# A minibinder on the helical face of a DUF4192 protein

The binder covers a largely helical surface of a DUF4192 domain-containing protein from Cerasicoccus. A tryptophan, an alanine and several leucines form a nonpolar strip there, bordered by glutamates and polar loops. All structures and binding effects described here are computed rather than measured, and may be mistaken.

Target sequence: MAWAMSPEEITATLDRPQGLVLKNRAPLSGKAMGIIDGKLIFRSQRGGGTLDYRYALGEIERLQFPGNEVAFASNELLGAGQDEEALPLMRALYEQRKDYLALLTIGEQAYFARYAELEFKLGDPYAGLGAGLSLLPAIQDPQLKRTVDDLVLLGYYRLPLKQNTRQLANDWIANHEPYGPSALGYYVLGRMEFDQDNYESALWRTLEPVALSSQFPMDYLDYCYALAIAACVELENETEEQSLRQEMAQRGIAWPNIDDLAAYQEPAANPLKTEPTKP

Starting binder, 92 residues: MNERFEELIEKLYEYLNPKARAILEKIEDRVKARYPIFLSLPSEESADAFVSLLRKIIRILAELSDPEFADKLAEIYEEMAEVFLEEWRRRR

Backbone model:
Amino acid sequence: MAWAMSPEEITATLDRPQGLVLKNRAPLSGKAMGIIDGKLIFRSQRGGGTLDYRYALGEIERLQFPGNEVAFASNELLGAGQDEEALPLMRALYEQRKDYLALLTIGEQAYFARYAELEFKLGDPYAGLGAGLSLLPAIQDPQLKRTVDDLVLLGYYRLPLKQNTRQLANDWIANHEPYGPSALGYYVLGRMEFDQDNYESALWRTLEPVALSSQFPMDYLDYCYALAIAACVELENETEEQSLRQEMAQRGIAWPNIDDLAAYQEPAANPLKTEPTKP
Amino acid sequence: MNERFEELIEKLYEYLNPKARAILEKIEDRVKARYPIFLSLPSEESADAFVSLLRKIIRILAELSDPEFADKLAEIYEEMAEVFLEEWRRRR
């Protein structure tokens, strides 16, 4: 049984002093008061008085926020599969830190990437997309940046932003190596073609990452296989359908959980295709 | 599978360093599996997509290899593309 922190307990925890870690000076305890003209304004007490200090962002190693108890509680809920219960806690931490994302550790940025995903899926999808957009300029780690790129592209695709989505998917492909850790842009373009009954285009758009992928995992490769197979089914190309199914199985790639592609998971039991016409 | 196309894939190995060879070895069978699929597609856009796939492969291999051989890799790519396109057109 989860012992949820009350809103008052969360507020009190998050109001505790913050830590400013500087690259070449002693750390400070206080409160971030915002970033103005590329400088962090940090309010701290010294010698019985309160002073506002101004630091260029390049002088700062990181900004430490209170709230480990809230983050720990949310991670326990996530580990138990209780995502909906974790989300309000994660949102409270995001609201505390959203103006300072570039001053956080890679681990904290990854935590907020997870928040953005959950907010998109379970909460306010525009807020989730907004969080992803705020994270992109803050992240320097290439793997995490790619993960957030995928989240943003999915956000545009799933919201009524379709015209922007096509442009973003083309830009995504142009900005990523054709031999990389994700196939999402190819799937999104292929799916947009598939939804318009352009099955040939859906097929060739998804066959590229299928061919170029390494033996190592590639995010959304399963989506590309599933869509390519679905396109072959709609084109009535049984030979290539079976070839792709065999390849997918040989690579150990499980069928993705995509509701409207589930019907293609198993070969069709078409009576006209399984019984020859009798004279 | 077109015999000349397979010969050209094997010819690529003559101009690759060990790192680039390892990459081609990982993807070769899947690239060859795409040849008949794209060959079966009737649109020029689909044929151009396979040629584009070949170009991306050569770019990856050339970036990892000795620049001295970049022109040779490009020459092999052009021939691979021509072999595919000639067979694709015959099926039209």
């Amino acid at each position: 049984m989860a012992w949820a922190m009350s809103p008052e307990e969360i507020t009190a925890t998050l109001d505790r002093p913050q830590g400013l870690v500087l690259k070449n000076r002693a750390p400070l305890s206080g409160k971030a008061m915002g970033i103005i003209d590329g400088k962090l304004i940090f309010r701290s007490q010294r010698g019985g008085g309160t002073l506002d200090y101004r630091y260029a962002l390049g002088e700062i190693e990181r900004l430490q926020f209170p709230g480990n108890e809230v983050a720990f509680a949310s991670n326990e809920l996530l580990g138990a599969g209780q995502d909906e219960e974790a989300l309000p806690l994660m949102r409270a931490l995001y609201e505390q830190r959203k103006d300072y994302l570039a001053l956080l550790t890679i681990g904290e940025q990854a935590y907020f990437a997870r928040y953005a995903e959950l907010e998109f899926k379970l909460g306010d999808p525009y807020a989730g997309l907004g969080a992803g957009l705020s994270l992109l300029p803050a992240i320097q780690d290439p793997q995490l940046k790619r993960t957030v790129d995928d989240l943003v592209l999915l956000g545009y695709y799933r919201l009524p932003l379709k015209q922007n989505t096509r442009q973003l998917a083309n830009d995504w492909i142009a900005n990523h190596e054709p031999y990389g850790p994700s196939a999402l842009g190819y799937y999104v373009l292929g799916r947009m073609e598939f939804d318009q009954d352009n099955y040939e285009s859906a097929l060739w758009r998804t066959l590229e990452p299928v061919a170029l992928s390494s033996q190592f995992p590639m995010d959304y490769l399963d989506y590309c296989y599933a869509l390519a197979i679905a396109a072959c089914v709609e084109l009535e190309n049984e030979t290539e359908e079976q070839s792709l199914r065999q390849e997918m199985a040989q690579r150990g790639i499980a069928w993705p959980n995509i509701d409207d592609l589930a019907a293609y998971q198993e070969p069709a039991a078409n009576p006209l295709k399984t019984e020859p016409t009798k004279p | 599978m077109n015999e000349r196309f397979e010969e050209l894939i094997e010819k690529l190995y003559e101009y690759l360093n060990p790192k680039a060879r390892a990459i081609l070895e990982k993807i070769e069978d899947r690239v060859k599996a795409r040849y008949p699929i794209f060959l079966s597609l009737p649109s020029e856009e689909s044929a151009d997509a396979f040629v584009s796939l070949l170009r991306k492969i050569i770019r990856i291999l050339a970036e990892l290899s000795d620049p001295e051989f970049a022109d040779k890799l490009a020459e092999i790519y052009e021939e691979m593309a021509e072999v595919f396109l000639e067979e694709w057109r015959r099926r039209r």

The binder meets this surface with its second helix, its third helix and the loop between them. Each round makes substitutions in the reference, the best design so far, which is initially the starting binder.

## Basic side chains on the two helices

With R to I at position 30 in place, the binder is predicted to underperform the reference. The arginine, on the second helix, hydrogen-bonds to the backbone of target V210 and S213 and lies against A211, E247 and the similarly charged R251. The variant cannot be placed reliably, but an isoleucine side chain cannot donate those bonds, which probably explains the loss.

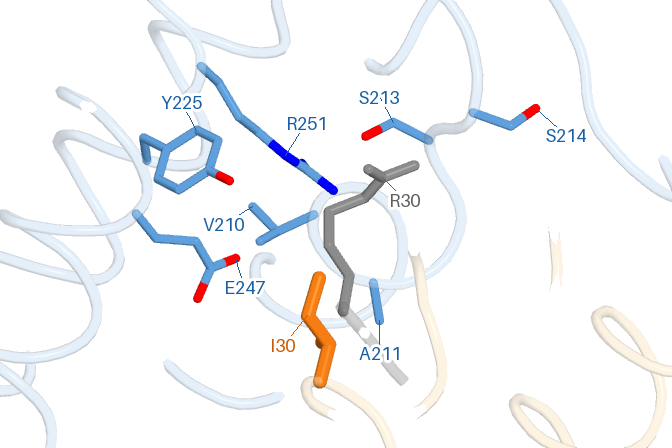
R to I at position 30, with the old side chain in gray, the new one in orange and target residues, including V210, S213 and R251, in blue. Throughout, dashed lines are the polar contacts of just the one model drawn; a bond that most other predictions lack is treated as absent in the text.

Changing K to I at position 56 yields a binder expected to grip the target less firmly than the reference. The lysine reaches from the third helix to form a salt bridge with target E208. The variant's placement is uncertain, though isoleucine would presumably leave that carboxylate without its partner. The starting binder remains the reference.

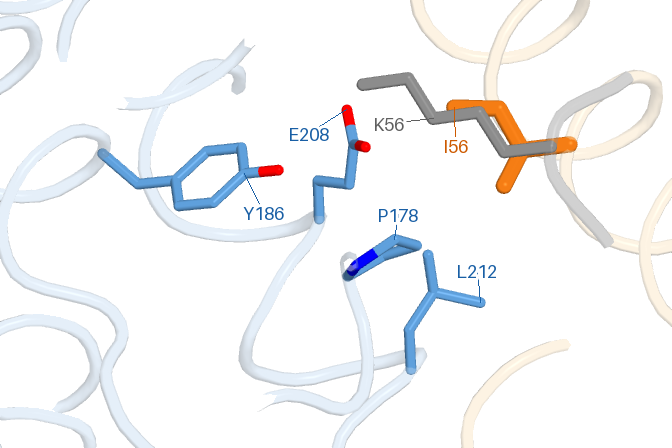
K to I at position 56, beside target P178, Y186, E208 and L212.

## The rim along the second helix

Introducing K to E at position 26 together with A to N at position 33 raises predicted affinity. Binder K26 has no steady partner, whereas E26 rests against target S214. Binder A33 grazes target E247, and N33 grazes both S243 and E247. Either may suit this polar rim better, but the round cannot separate them. Both enter the reference.

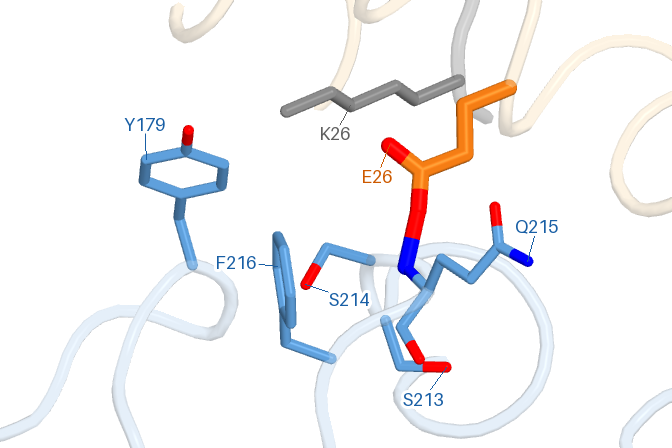
K to E at position 26, near target S213, S214 and Q215.

With N to D at position 33, computed binding comes out far weaker than for the reference, and no dependable pose emerges. Aspartate keeps the shape of asparagine but trades a hydrogen-bond donor for a negative charge. Repulsion from nearby target E247 is the likely cost, and N33 stays.

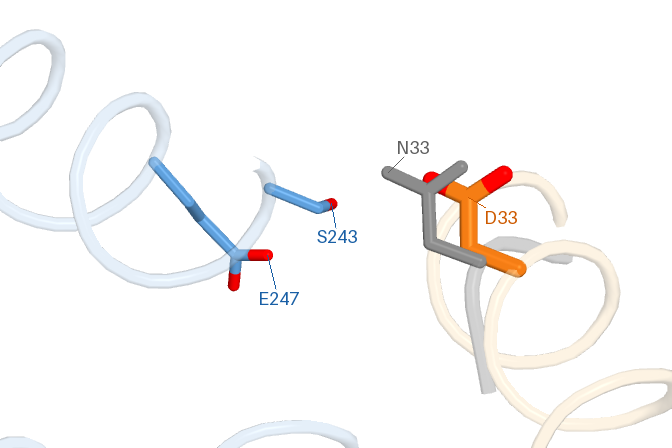
N to D at position 33, next to target S243 and E247.

## The nonpolar face of the third helix

Carrying A to I at position 49, the modelled binder falls far short of the reference. The alanine methyl group sits against target W204. Although the variant's geometry is unresolved, a bulky, branched side chain plausibly holds the helix away from the ring.

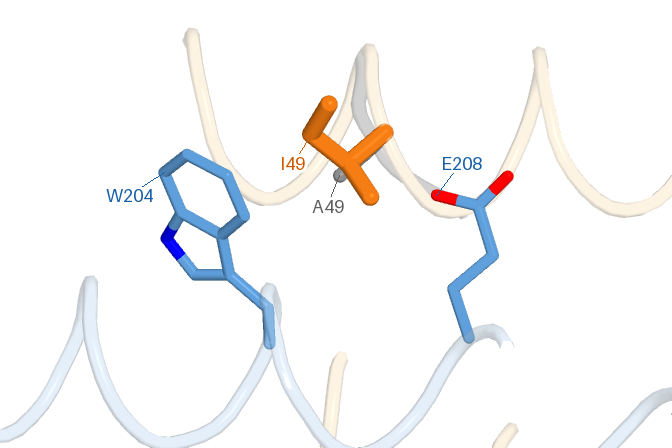
A to I at position 49, with target W204 and E208.

The substitution L to K at position 53 gives a much looser predicted grip than the reference has. The leucine contacts target E208, A211 and L212. Lysine might in principle pair with E208, but no convincing complex results, suggesting that a charge is poorly tolerated against the two nonpolar residues. A49 and L53 are retained.

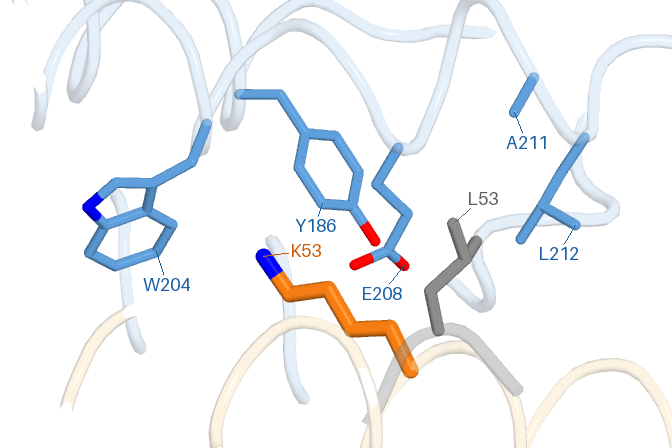
L to K at position 53, with the variant laid onto the earlier design's pose near target E208, A211 and L212.

## Edges and centre of the strip

Introducing E to D at position 26 increases the affinity computed for the target. Where glutamate leans on target S214, the shorter aspartate only brushes Y179, S213, S214 and Q215. The charge is unchanged, and these light contacts do not explain the gain. D26 joins the reference.

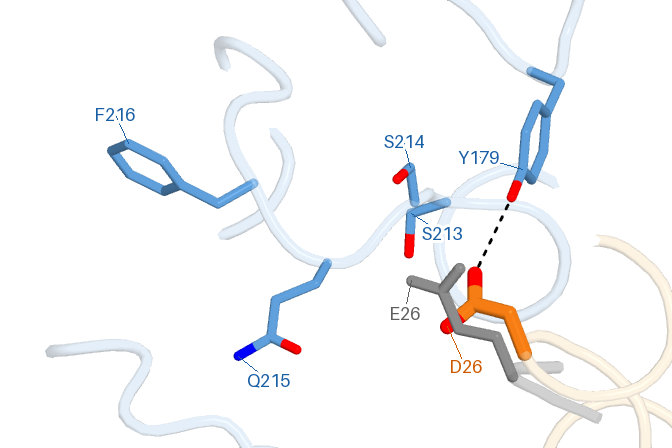
E to D at position 26, alongside target Y179, S213, S214 and Q215.

With R to N at position 34 and A to M at position 49, predicted binding is far weaker than for the reference. Binder R34, on the second helix, lies against target L207, V210 and A211 and forms a salt bridge with E247, while N34 merely skims L207 and E240. Binder M49 gives up the packing on target W204 for a faint contact with S201. Elsewhere, binder R30 parts from target R251, and binder S43 loses its backbone hydrogen bond to target E200. Bulk at position 49 is a suspect, given the isoleucine result, but neither substitution is isolated here, and neither is kept.

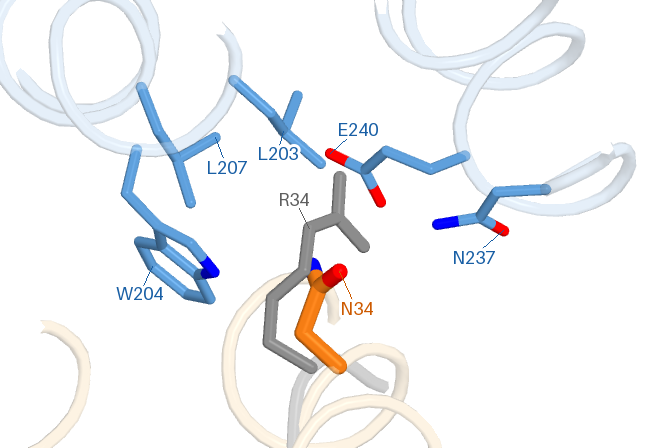
R to N at position 34, with the old binder laid onto the new pose near target W204, L207 and E240.

With K to R at position 56 in place, the binder is predicted to trail the reference by a wide margin. Arginine preserves the salt bridge to target E208 and the contact with P178, while adding packing on L212 and a hydrogen bond to Y186. Binder R34 also gains hydrogen bonds to the target backbone, although binder S46 leaves target W204. These mostly added contacts do not account for so large a loss. K56 stays.

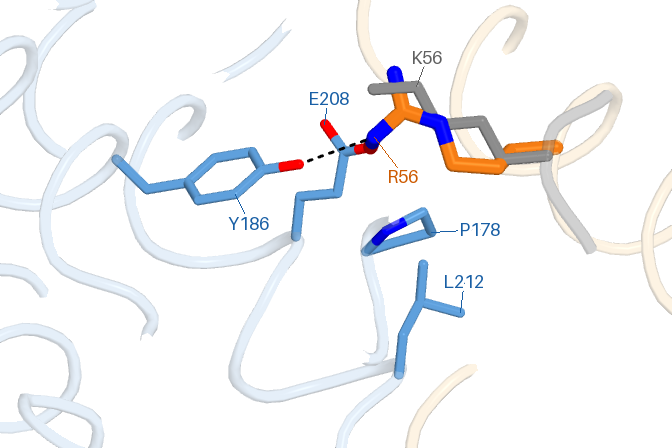
K to R at position 56, among target P178, Y186, E208 and L212.

Changing E to D at position 45 yields a binder expected to hold about as firmly as the reference. Both acids, early in the third helix, only graze target W204, so their length probably matters little. The reference keeps E45.

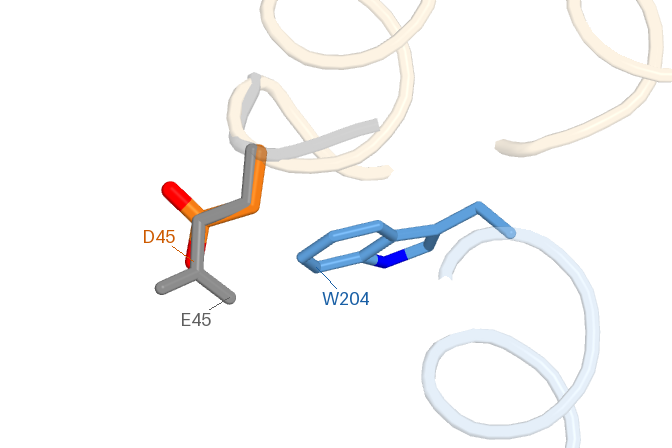
E to D at position 45, beside target W204.

Introducing R to Q at position 34 raises the modelled affinity. Glutamine gives up the salt bridge to target E247 and the packing on V210, but stays against L207 and A211 and hydrogen-bonds to the L207 backbone. Binder L53 gains contact with target A211, while binder I37 and S46 lose theirs with target L207 and W204, respectively. A neutral amide long enough to reach the backbone may suit these largely nonpolar surroundings better than a charge. Q34 is carried forward.

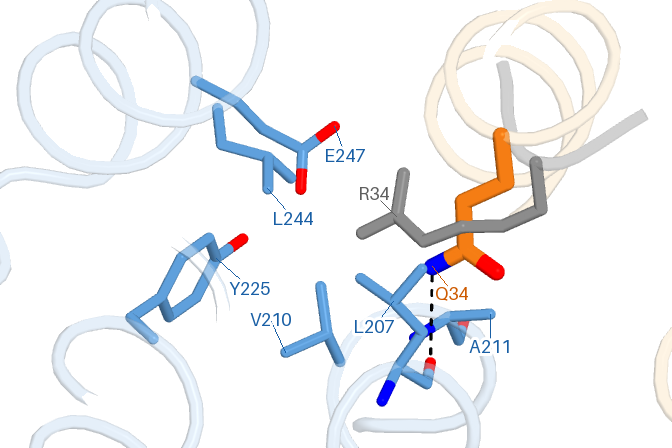
R to Q at position 34, with target L207, V210, A211 and E247.

With D to E at position 26 and S to T at position 40, computed binding comes out about equal to that of the reference. Binder E26 replaces light loop contacts with packing and a hydrogen bond to target S214. At the end of the second helix, T40 keeps the serine's hydrogen bond to target N237 and adds contact with E240. Binder I23 now meets target Q215, and binder R30 moves a hydrogen bond from target S213 to S214. Since aspartate outranks glutamate earlier, threonine may offset a loss, but it is not tested alone. The reference is unchanged.

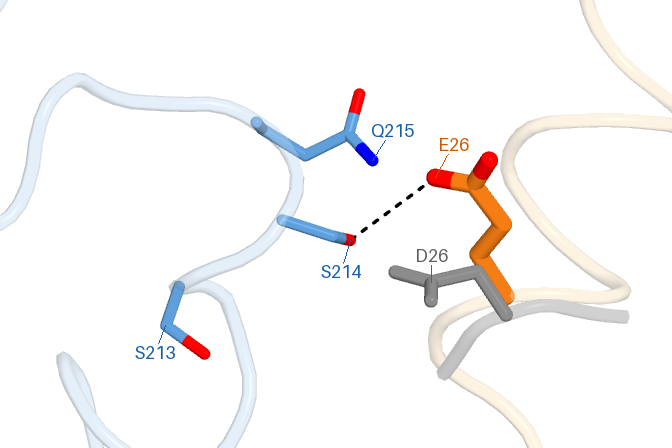
D to E at position 26, near target S213, S214 and Q215.

## Large nonpolar side chains over the strip

Bearing F to N at position 38, the binder is predicted to perform far below the reference. The phenylalanine, on the second helix, covers target W204 and L207. In the variant the binder shifts, N38 makes a backbone hydrogen bond to target N237, and binder R30 exchanges its bonds to the target backbone for a salt bridge with E247. The ring therefore seems to help seat the whole helix, and it is retained.

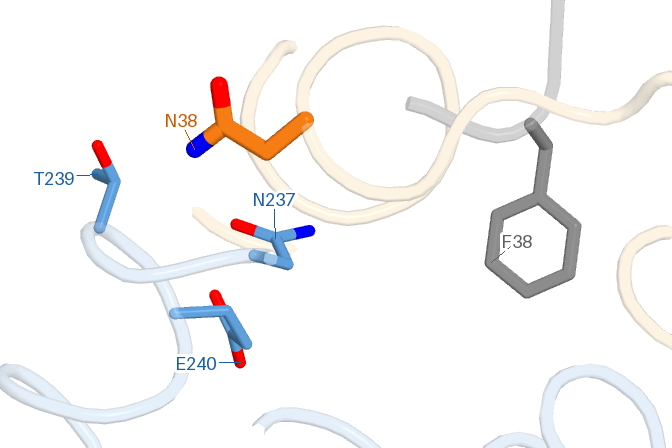
F to N at position 38, with the old binder laid onto the new pose near target N237, T239 and E240.

The substitution L to R at position 53 yields a binder expected to grip far less firmly than the reference. Leucine nestles against target A211 and L212, whereas the arginine variant has no trustworthy placement. As with lysine, a long, charged side chain appears ill suited to this patch, and L53 stays.

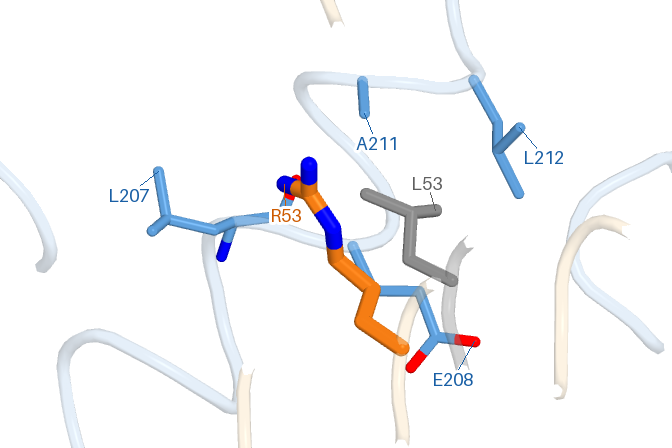
L to R at position 53, with target L207, E208, A211 and L212.

## The interface as a whole

The best design overall carries K to D at position 26, A to N at position 33 and R to Q at position 34. It is predicted to bind far better than the start, through a confidently modelled interface in which binder N33 hydrogen-bonds to target E247.

Final sequence: MNERFEELIEKLYEYLNPKARAILEDIEDRVKNQYPIFLSLPSEESADAFVSLLRKIIRILAELSDPEFADKLAEIYEEMAEVFLEEWRRRR

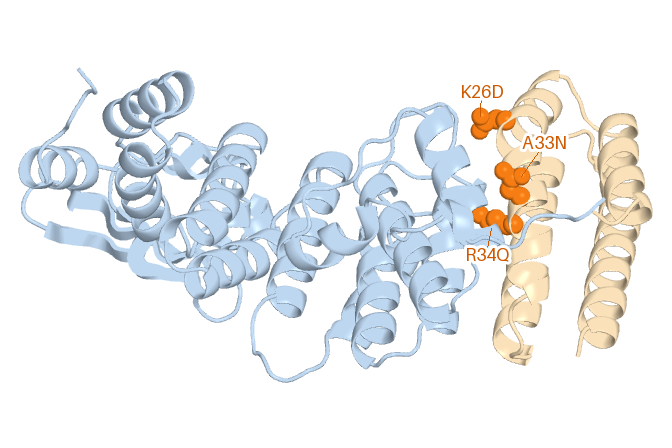
The final complex, with the target in pale blue, the binder in pale orange and the side chains that differ from the start as orange spheres.

The predictions favor a closely fitted nonpolar centre: an aromatic F38 over target W204 and L207, a small A49 against W204, and an aliphatic L53 on A211 and L212. Around it, they favor binder R30 and Q34 bonding to the target backbone, a neutral N33 beside target E247, and lysine specifically at position 56, opposite target E208. Aspartate is preferred at binder position 26 in the one isolated comparison, and either acid serves at position 45. Binder S43 and S46 also hydrogen-bond to target E200, although their importance is untested.

The predictions disfavor bulk at position 49, positive charge at 53, an acid at 33, a small polar residue at 38, and isoleucine in place of the basic residues at 30 and 56. Extra contacts alone are a poor guide to predicted binding, as arginine at position 56 shows.